A glycine sits at the very start of a helix in the arsenate reductase from Mesonia, where the backbone lies open to hydrogen bonding. This enzyme is our target, and its partner is a helical minibinder of 94 residues. Every structure here, and every gain, loss or lack of change in binding, is computed rather than measured.

The target's sequence is: MSILAKNERQLTVFYDSKSELGKKIRVRAEASDLKVLPIDLLQTNLTGTEWAEVAEMLGVTVDKLIDQDHPIFKELYGKDHVDLDENDSIKVLEKNPETLVFPIGVRGQRAVQVKQLSDLNPLFDADTGEIPQP

The binder starts as: GEEDRREFRRMLRRGRREFLRELRRRPELGRRVYRAAMRRLIREAGRFLNARFGDLEPAEYRERARPYLRALDAVNVANFYAMKAVERRLRAAQ

Predicted structure:
Amino acid sequence: MSILAKNERQLTVFYDSKSELGKKIRVRAEASDLKVLPIDLLQTNLTGTEWAEVAEMLGVTVDKLIDQDHPIFKELYGKDHVDLDENDSIKVLEKNPETLVFPIGVRGQRAVQVKQLSDLNPLFDADTGEIPQP
Amino acid sequence: GEEDRREFRRMLRRGRREFLRELRRRPELGRRVYRAAMRRLIREAGRFLNARFGDLEPAEYRERARPYLRALDAVNVANFYAMKAVERRLRAAQ
């Protein structure tokens, strides 16, 4: 069980409510049969351990969640790639949620980065293993 | 309630003591020790919170869990800086 999502019937989506993809992801999630926890990163701060858990579930380090090509990032850190440690990466996301590179969906122990709306679709499957007969 | 918060803090203090002990034992593996400790604390916090708030609607769960998640994060930040201090000392010794 995760601090982000309690069980397989809950879908948590992390998104930026100003982005078109973020808006579409929330709508798609709420159209499902799952219990949805929509996290608008412009209104809700995540703790560093929440960011760490998201990254762990995705199989990436926290710095991989940051779009270093984002105009806000470039204004703060310059145009070149920056090697950020985990704490610095968390601080970037906490202060500048617009720099999140892709929205994120979490269900149970599964997580996906959502580069396009259809990337959310695997989280609507009942189970990744077996399909029970009704 | 207040008893749940005290129990949670005791859990966090135990985890921190174990982390600091292992960090002292294996300073050259500090980042791995830190990540393992962080994963353990997150798992323990998840079990604790779900046992007490698992039946709540998702938004209410998050509101009830918030002070616990803040406490978890504070301990993890403290562990991170302890790891960085050890890492810095090892580099200075070279």
């Amino acid at each position: 069980m995760s601090i982000l999502a309690k069980n397989e019937r809950q879908l948590t989506v992390f998104y930026d409510s100003k982005s078109e993809l973020g808006k579409k992801i929330r709508v798609r999630a709420e159209a499902s049969d799952l219990k949805v926890l929509p996290i608008d990163l412009l209104q809700t701060n995540l703790t560093g351990t929440e960011w760490a858990e998201v990254a762990e579930m995705l199989g990436v380090t926290v710095d991989k969640l940051i779009d270093q090509d984002h105009p806000i990032f470039k204004e703060l850190y310059g145009k070149d790639h920056v090697d950020l440690d985990e704490n610095d990466s968390i601080k970037v996301l906490e202060k500048n949620p617009e720099t999140l590179v892709f929205p994120i969906g979490v269900r149970g122990q599964r997580a996906v980065q959502v580069k396009q709306l259809s990337d959310l679709n695997p989280l609507f499957d009942a189970d990744t293993g077996e399909i029970p007969q009704p | 309630g207040e008893e749940d918060r005290r129990e949670f803090r005791r859990m966090l203090r135990r985890g921190r003591r174990e982390f600091l002990r292992e960090l002292r034992r294996r300073p050259e593996l500090g980042r791995r020790v830190y990540r393992a400790a962080m994963r353990r604390l997150i798992r323990e916090a998840g079990r604790f919170l779900n046992a007490r708030f698992g039946d709540l609607e998702p938004a209410e769960y998050r509101e009830r869990a918030r002070p616990y998640l803040r406490a978890l994060d504070a301990v993890n930040v403290a562990n991170f800086y302890a790891m960085k201090a050890v890492e810095r000392r090892l580099r200075a010794a070279q």

That glycine is the target's Gly48, flanked by Thr47 and Thr49. The binder's third helix runs across it, while the second helix meets the target's N-terminal residues and several of its glutamates.

Our first trial pairs Leu56Lys, in a binder loop, with Leu72Tyr, in the third helix, and predicted binding is greatly reduced. Leu56 has no lasting contact, whereas Leu72 rests against the target's Thr49. A tyrosine may be too bulky there, but the variant cannot be placed reliably, and either substitution could be responsible. The starting design remains the running best.

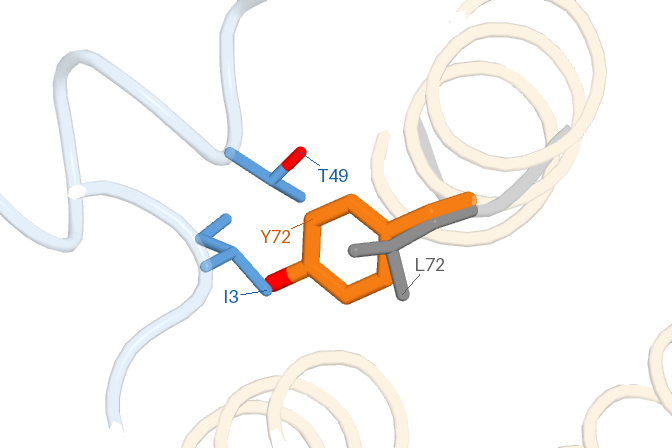
Leu72Tyr is overlaid on the earlier pose, with the old side chain gray, the new one orange, and target Ile3 and Thr49 blue. Here and below, any dashes link polar atoms that lie close in one sampled model; a bond that most other predictions lack is treated as absent in the text.

Next comes Asp73Leu, in the third helix, which is predicted to impair binding severely. The aspartate touches the target's Thr47 and hydrogen-bonds to the backbone of Gly48 and Thr49. Leucine cannot make those bonds, which may be why no dependable binding arrangement emerges. Asp73 stays.

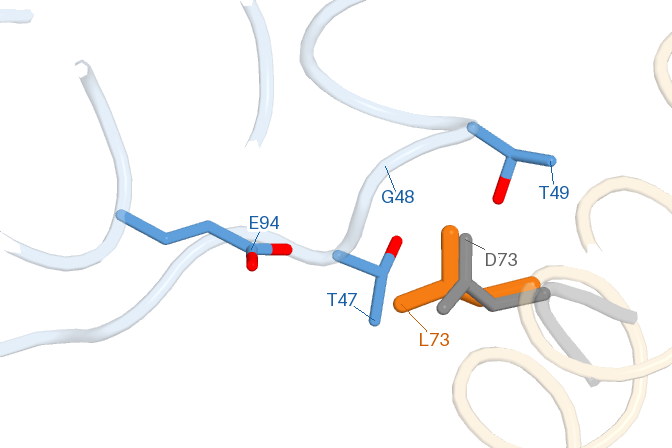
Asp73Leu is overlaid on the earlier pose beside target Thr47, Gly48, Thr49 and Glu94.

With Ile42Val, in the second helix, predicted binding is improved. Isoleucine touches the target's Ile3, Thr49 and Glu53; valine, one carbon smaller, keeps only Ile3 in this model. The contacts alone do not explain the gain. This becomes the running best.

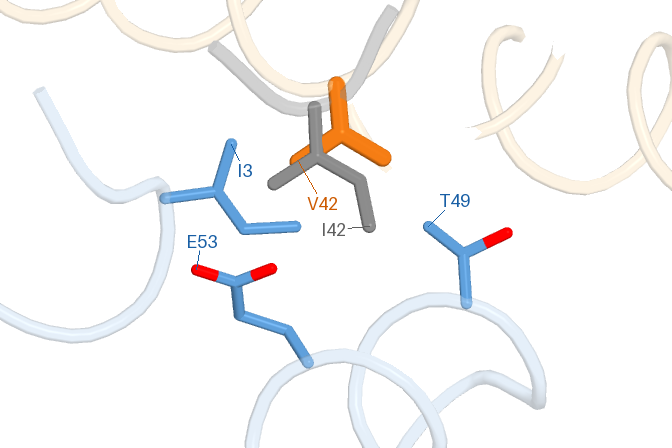
Ile42Val is shown with target Ile3, Thr49 and Glu53.

Arg39His in the second helix and Asn76Arg in the third are together predicted to improve binding. Position 39 gives up a salt bridge to the target's Glu56. Position 76 trades a hydrogen bond to the target's Thr49 for a longer reach, lying along Gly48 and Thr49, pairing with Glu86 and hydrogen-bonding to Asn87. That reach plausibly outweighs the lost bridge, though neither substitution is tested alone. We carry both forward.

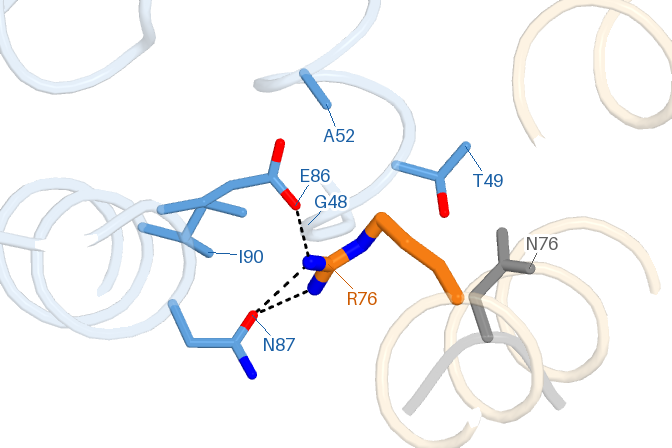
Asn76Arg is shown with target Gly48, Thr49, Glu86 and Asn87.

Now take Tyr61Gln and Arg62Tyr, neighbours in the third helix: predicted binding is improved. Gln61 hydrogen-bonds to the target's Lys6, which the old tyrosine leaned against. Position 62 loses a salt bridge to the target's Glu50 and a bond to the Asn45 backbone, but its new ring covers Leu37, Ile39 and Thr44 while hydrogen-bonding to Glu50. Burying that largely nonpolar patch may help, although we cannot divide the credit. Both substitutions join the running best.

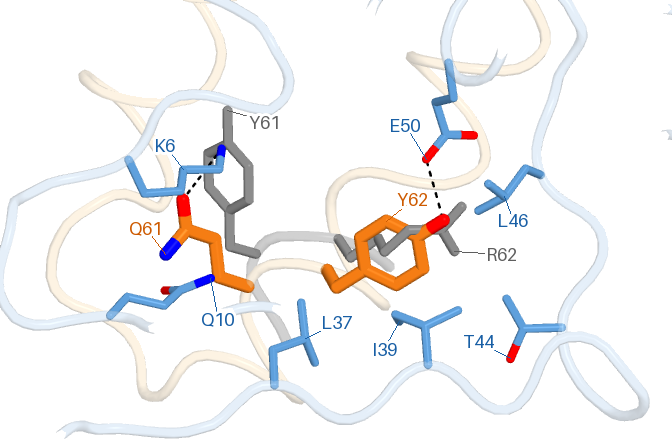
Tyr61Gln and Arg62Tyr are shown with target Lys6, Leu37, Ile39, Thr44 and Glu50.

His39Ser with Arg70Asn leaves predicted binding essentially unchanged. His39 only grazes the target's Glu56, and serine finds no regular partner. Position 70, in the third helix, brushes the target's Thr47 with either side chain. Both positions look peripheral, and neither substitution is kept.

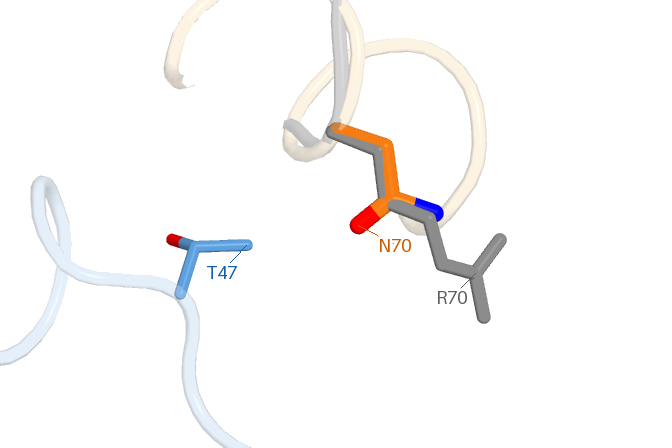
Arg70Asn is shown with target Thr47.

The next trial combines Asn50Gln, in the second helix, with Glu57Val, in the following loop, and predicted binding is reduced. Binder position 50 shifts from the target's Met1 to Lys6. Val57 touches the target's Gln10 and Lys35 but cannot keep the salt bridge to that lysine, and the binder's Pro58 loses its hold on Gln10, Lys35 and Leu37. Those losses may explain the decline, and the pair is dropped.

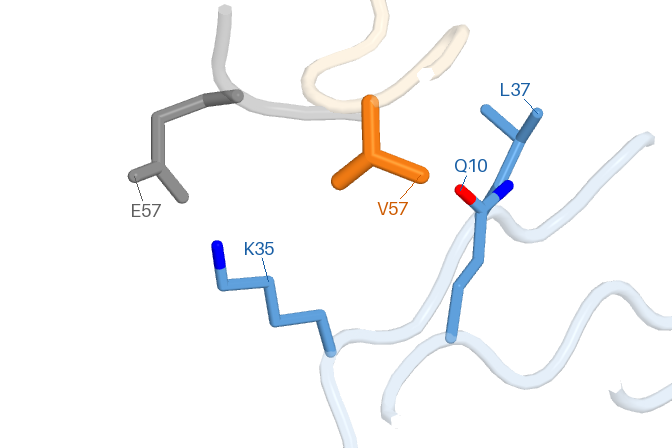
Glu57Val is shown with target Gln10, Lys35 and Leu37.

After Leu69His, in the third helix, predicted binding is about the same. Histidine sits against the target's Ile3 and Glu50 just as leucine does, so this partly nonpolar, partly charged spot seems to accept either. The running best keeps leucine.

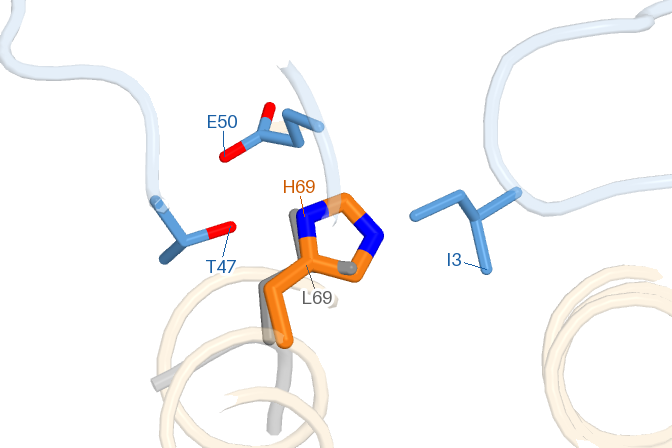
Leu69His is shown with target Ile3, Thr47 and Glu50.

Asp73Asn is predicted to impair binding drastically. The aspartate nestles against the target's Thr47, Gly48 and Thr49, bonding to the backbone and to the Thr49 side chain; with asparagine, the binder has no trustworthy placement. Asparagine is similar in size but uncharged. Since leucine also fares badly, we can infer that a negative charge suits the exposed amide groups at this helix's start, even with the target's Glu94 nearby. Asp73 is retained.

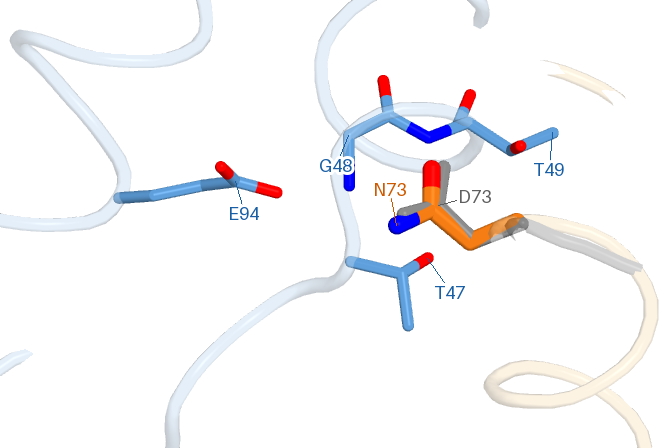
Asp73Asn is overlaid on the earlier pose beside target Thr47, Gly48, Thr49 and Glu94.

Tyr34Trp, in the second helix, together with Arg70Lys makes little difference to predicted binding. Before and after, position 34 only skims the target's Glu86, and position 70 its Thr47. There seems little to gain or lose, and we keep neither.

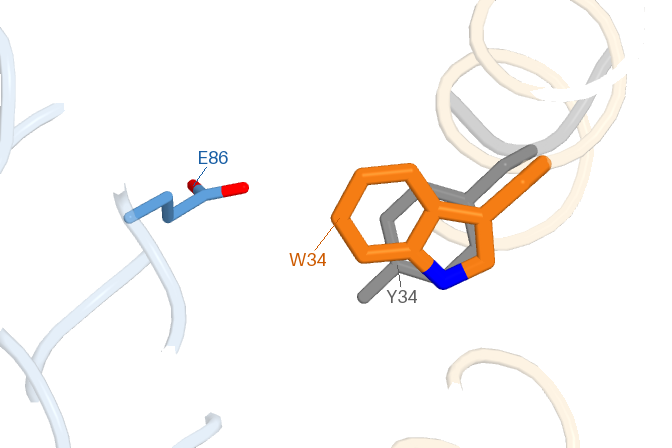
Tyr34Trp is shown with target Glu86.

With Arg76Tyr, predicted binding is sharply reduced. In the running best's model, the arginine lies along the target's Gly48 and Thr49, without its earlier salt bridge. Tyrosine touches the target's Thr49 and Ala52 and hydrogen-bonds to Glu86, but the binder's Asp73 loses its close fit against Gly48 and Thr49, and Asn50 leaves Met1. Perhaps the rigid ring unseats the neighbouring aspartate. Arginine stays.

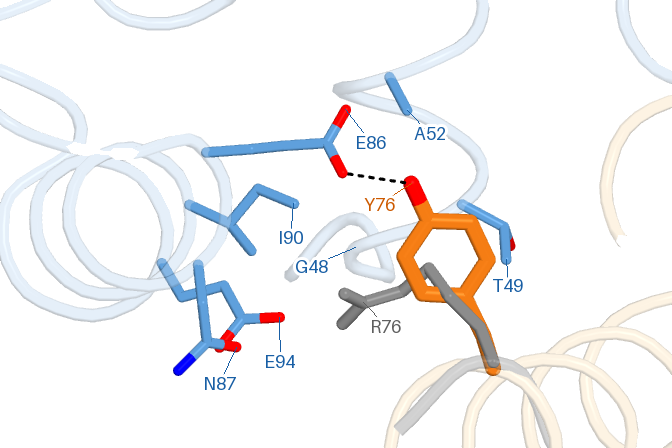
Arg76Tyr is shown with target Gly48, Thr49, Ala52 and Glu86.

Leu72Asn brings a large reduction in predicted binding. Leucine fits against the target's Ile3 and Thr49, whereas asparagine offers a hydrogen bond to Thr49. Some contacts appear elsewhere, but the binder's Gln61 and Tyr81 lose their bonds to Lys6 and Lys91, respectively. A polar bond appears to be a poor exchange for nonpolar contact here, so leucine remains.

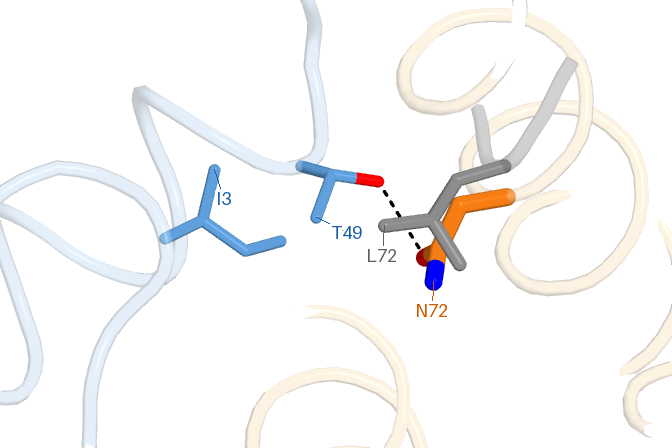
Leu72Asn is shown with target Ile3 and Thr49.

When Met11Phe, in the first helix, accompanies Asn50Glu, predicted binding holds roughly steady. Position 11 has no persistent target contact in either form. Binder position 50 exchanges the target's Met1 for a faint touch on Lys6, suggesting that the Met1 contact is dispensable. Neither is adopted.

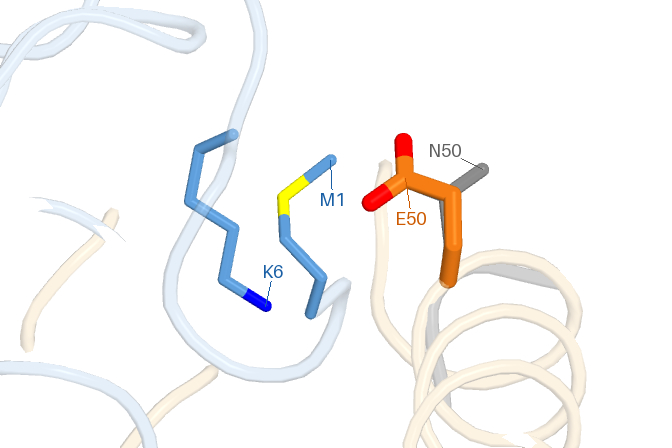
Asn50Glu is shown with target Met1 and Lys6.

Tyr34Val plus Tyr81Arg leaves predicted binding much as it is. Position 34 loses its slight contact with the target's Glu86, and position 81, in the third helix, loses hydrogen bonds to the target's Asn87 and Lys91. Those bonds may be worth little, or a new one from the binder's His39 to the target's Glu56 may compensate. Both tyrosines stay.

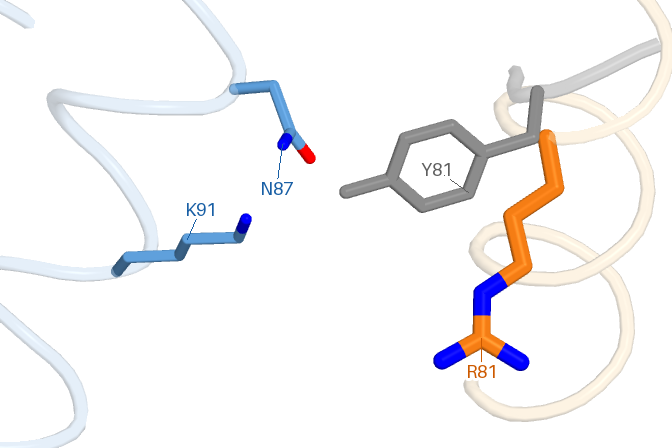
Tyr81Arg is shown with target Asn87 and Lys91.

For Tyr62Phe, predicted binding is practically unchanged. Removing the hydroxyl removes the hydrogen bond to the target's Glu50, but the ring still covers Leu37, Ile39 and Thr44 and now reaches Leu46. Meanwhile, the binder's Arg66 forms a salt bridge with Glu50. The ring therefore seems more important than its hydroxyl. The running best retains tyrosine.

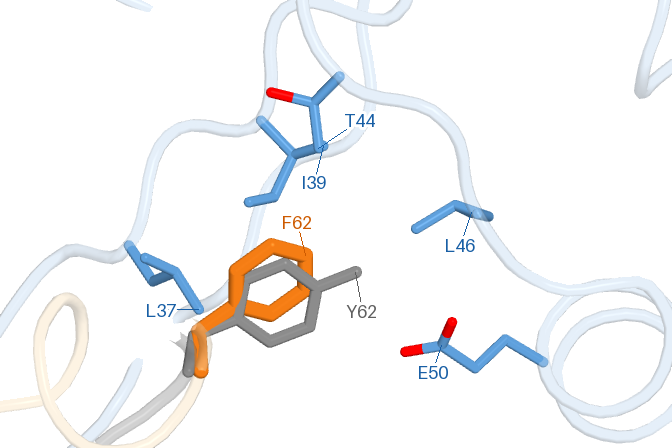
Tyr62Phe is shown with target Leu37, Ile39, Thr44, Leu46 and Glu50.

Asn50Val and Tyr62Leu are jointly predicted to impair binding greatly. Beforehand, Asn50 meets the target's Met1 and Tyr62 covers the patch around Leu37; afterwards, the binder's position is too uncertain to read contacts. Leucine may be unable to replace a broad ring, or valine, a weaker fit for many helical backbones, may disturb the second helix. We cannot separate these possibilities, and both substitutions are discarded.

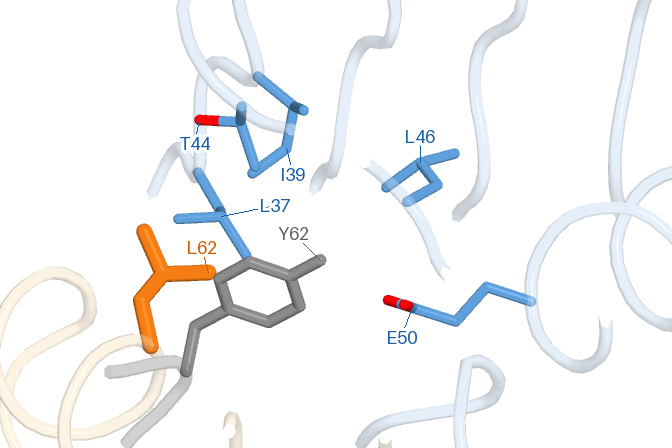
Tyr62Leu is overlaid on the earlier pose beside target Leu37, Ile39, Thr44, Leu46 and Glu50.

The best design overall thus carries Arg39His, Ile42Val, Tyr61Gln, Arg62Tyr and Asn76Arg. Its predicted binding is greatly improved over the start, and its interface is modelled with confidence.

Its sequence is: GEEDRREFRRMLRRGRREFLRELRRRPELGRRVYRAAMHRLVREAGRFLNARFGDLEPAEQYERARPYLRALDAVRVANFYAMKAVERRLRAAQ

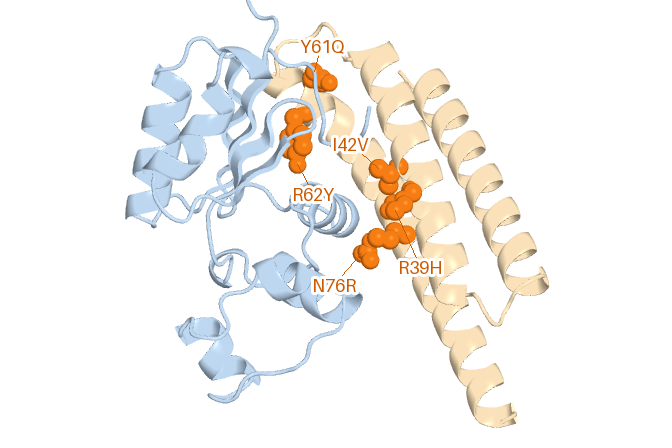
The final complex shows the target in pale blue and the binder in pale orange, with substituted side chains as orange spheres.

So what does this target want from a binder? Around the target's Gly48 and Thr49, the predictions favor aspartate at binder position 73 to bond with the exposed backbone, leucine at 72 to span Ile3 and Thr49, and a flexible arginine at 76. Nearby, they prefer valine to isoleucine at 42. They also favor an aromatic ring at 62 over the target's Leu37 and Ile39, glutamine at 61 by Lys6, and glutamate at 57 opposite Lys35, though these preferences rest largely on paired substitutions. Binder positions 34, 39, 69, 70 and 81 appear more forgiving.

The predictions argue against removing the charge at 73, putting a small polar residue at 72 or placing tyrosine at 76, and, less certainly, against tyrosine at 72 or leucine at 62. At this site, they favor preserving a close fit over adding a hydrogen bond that disturbs it.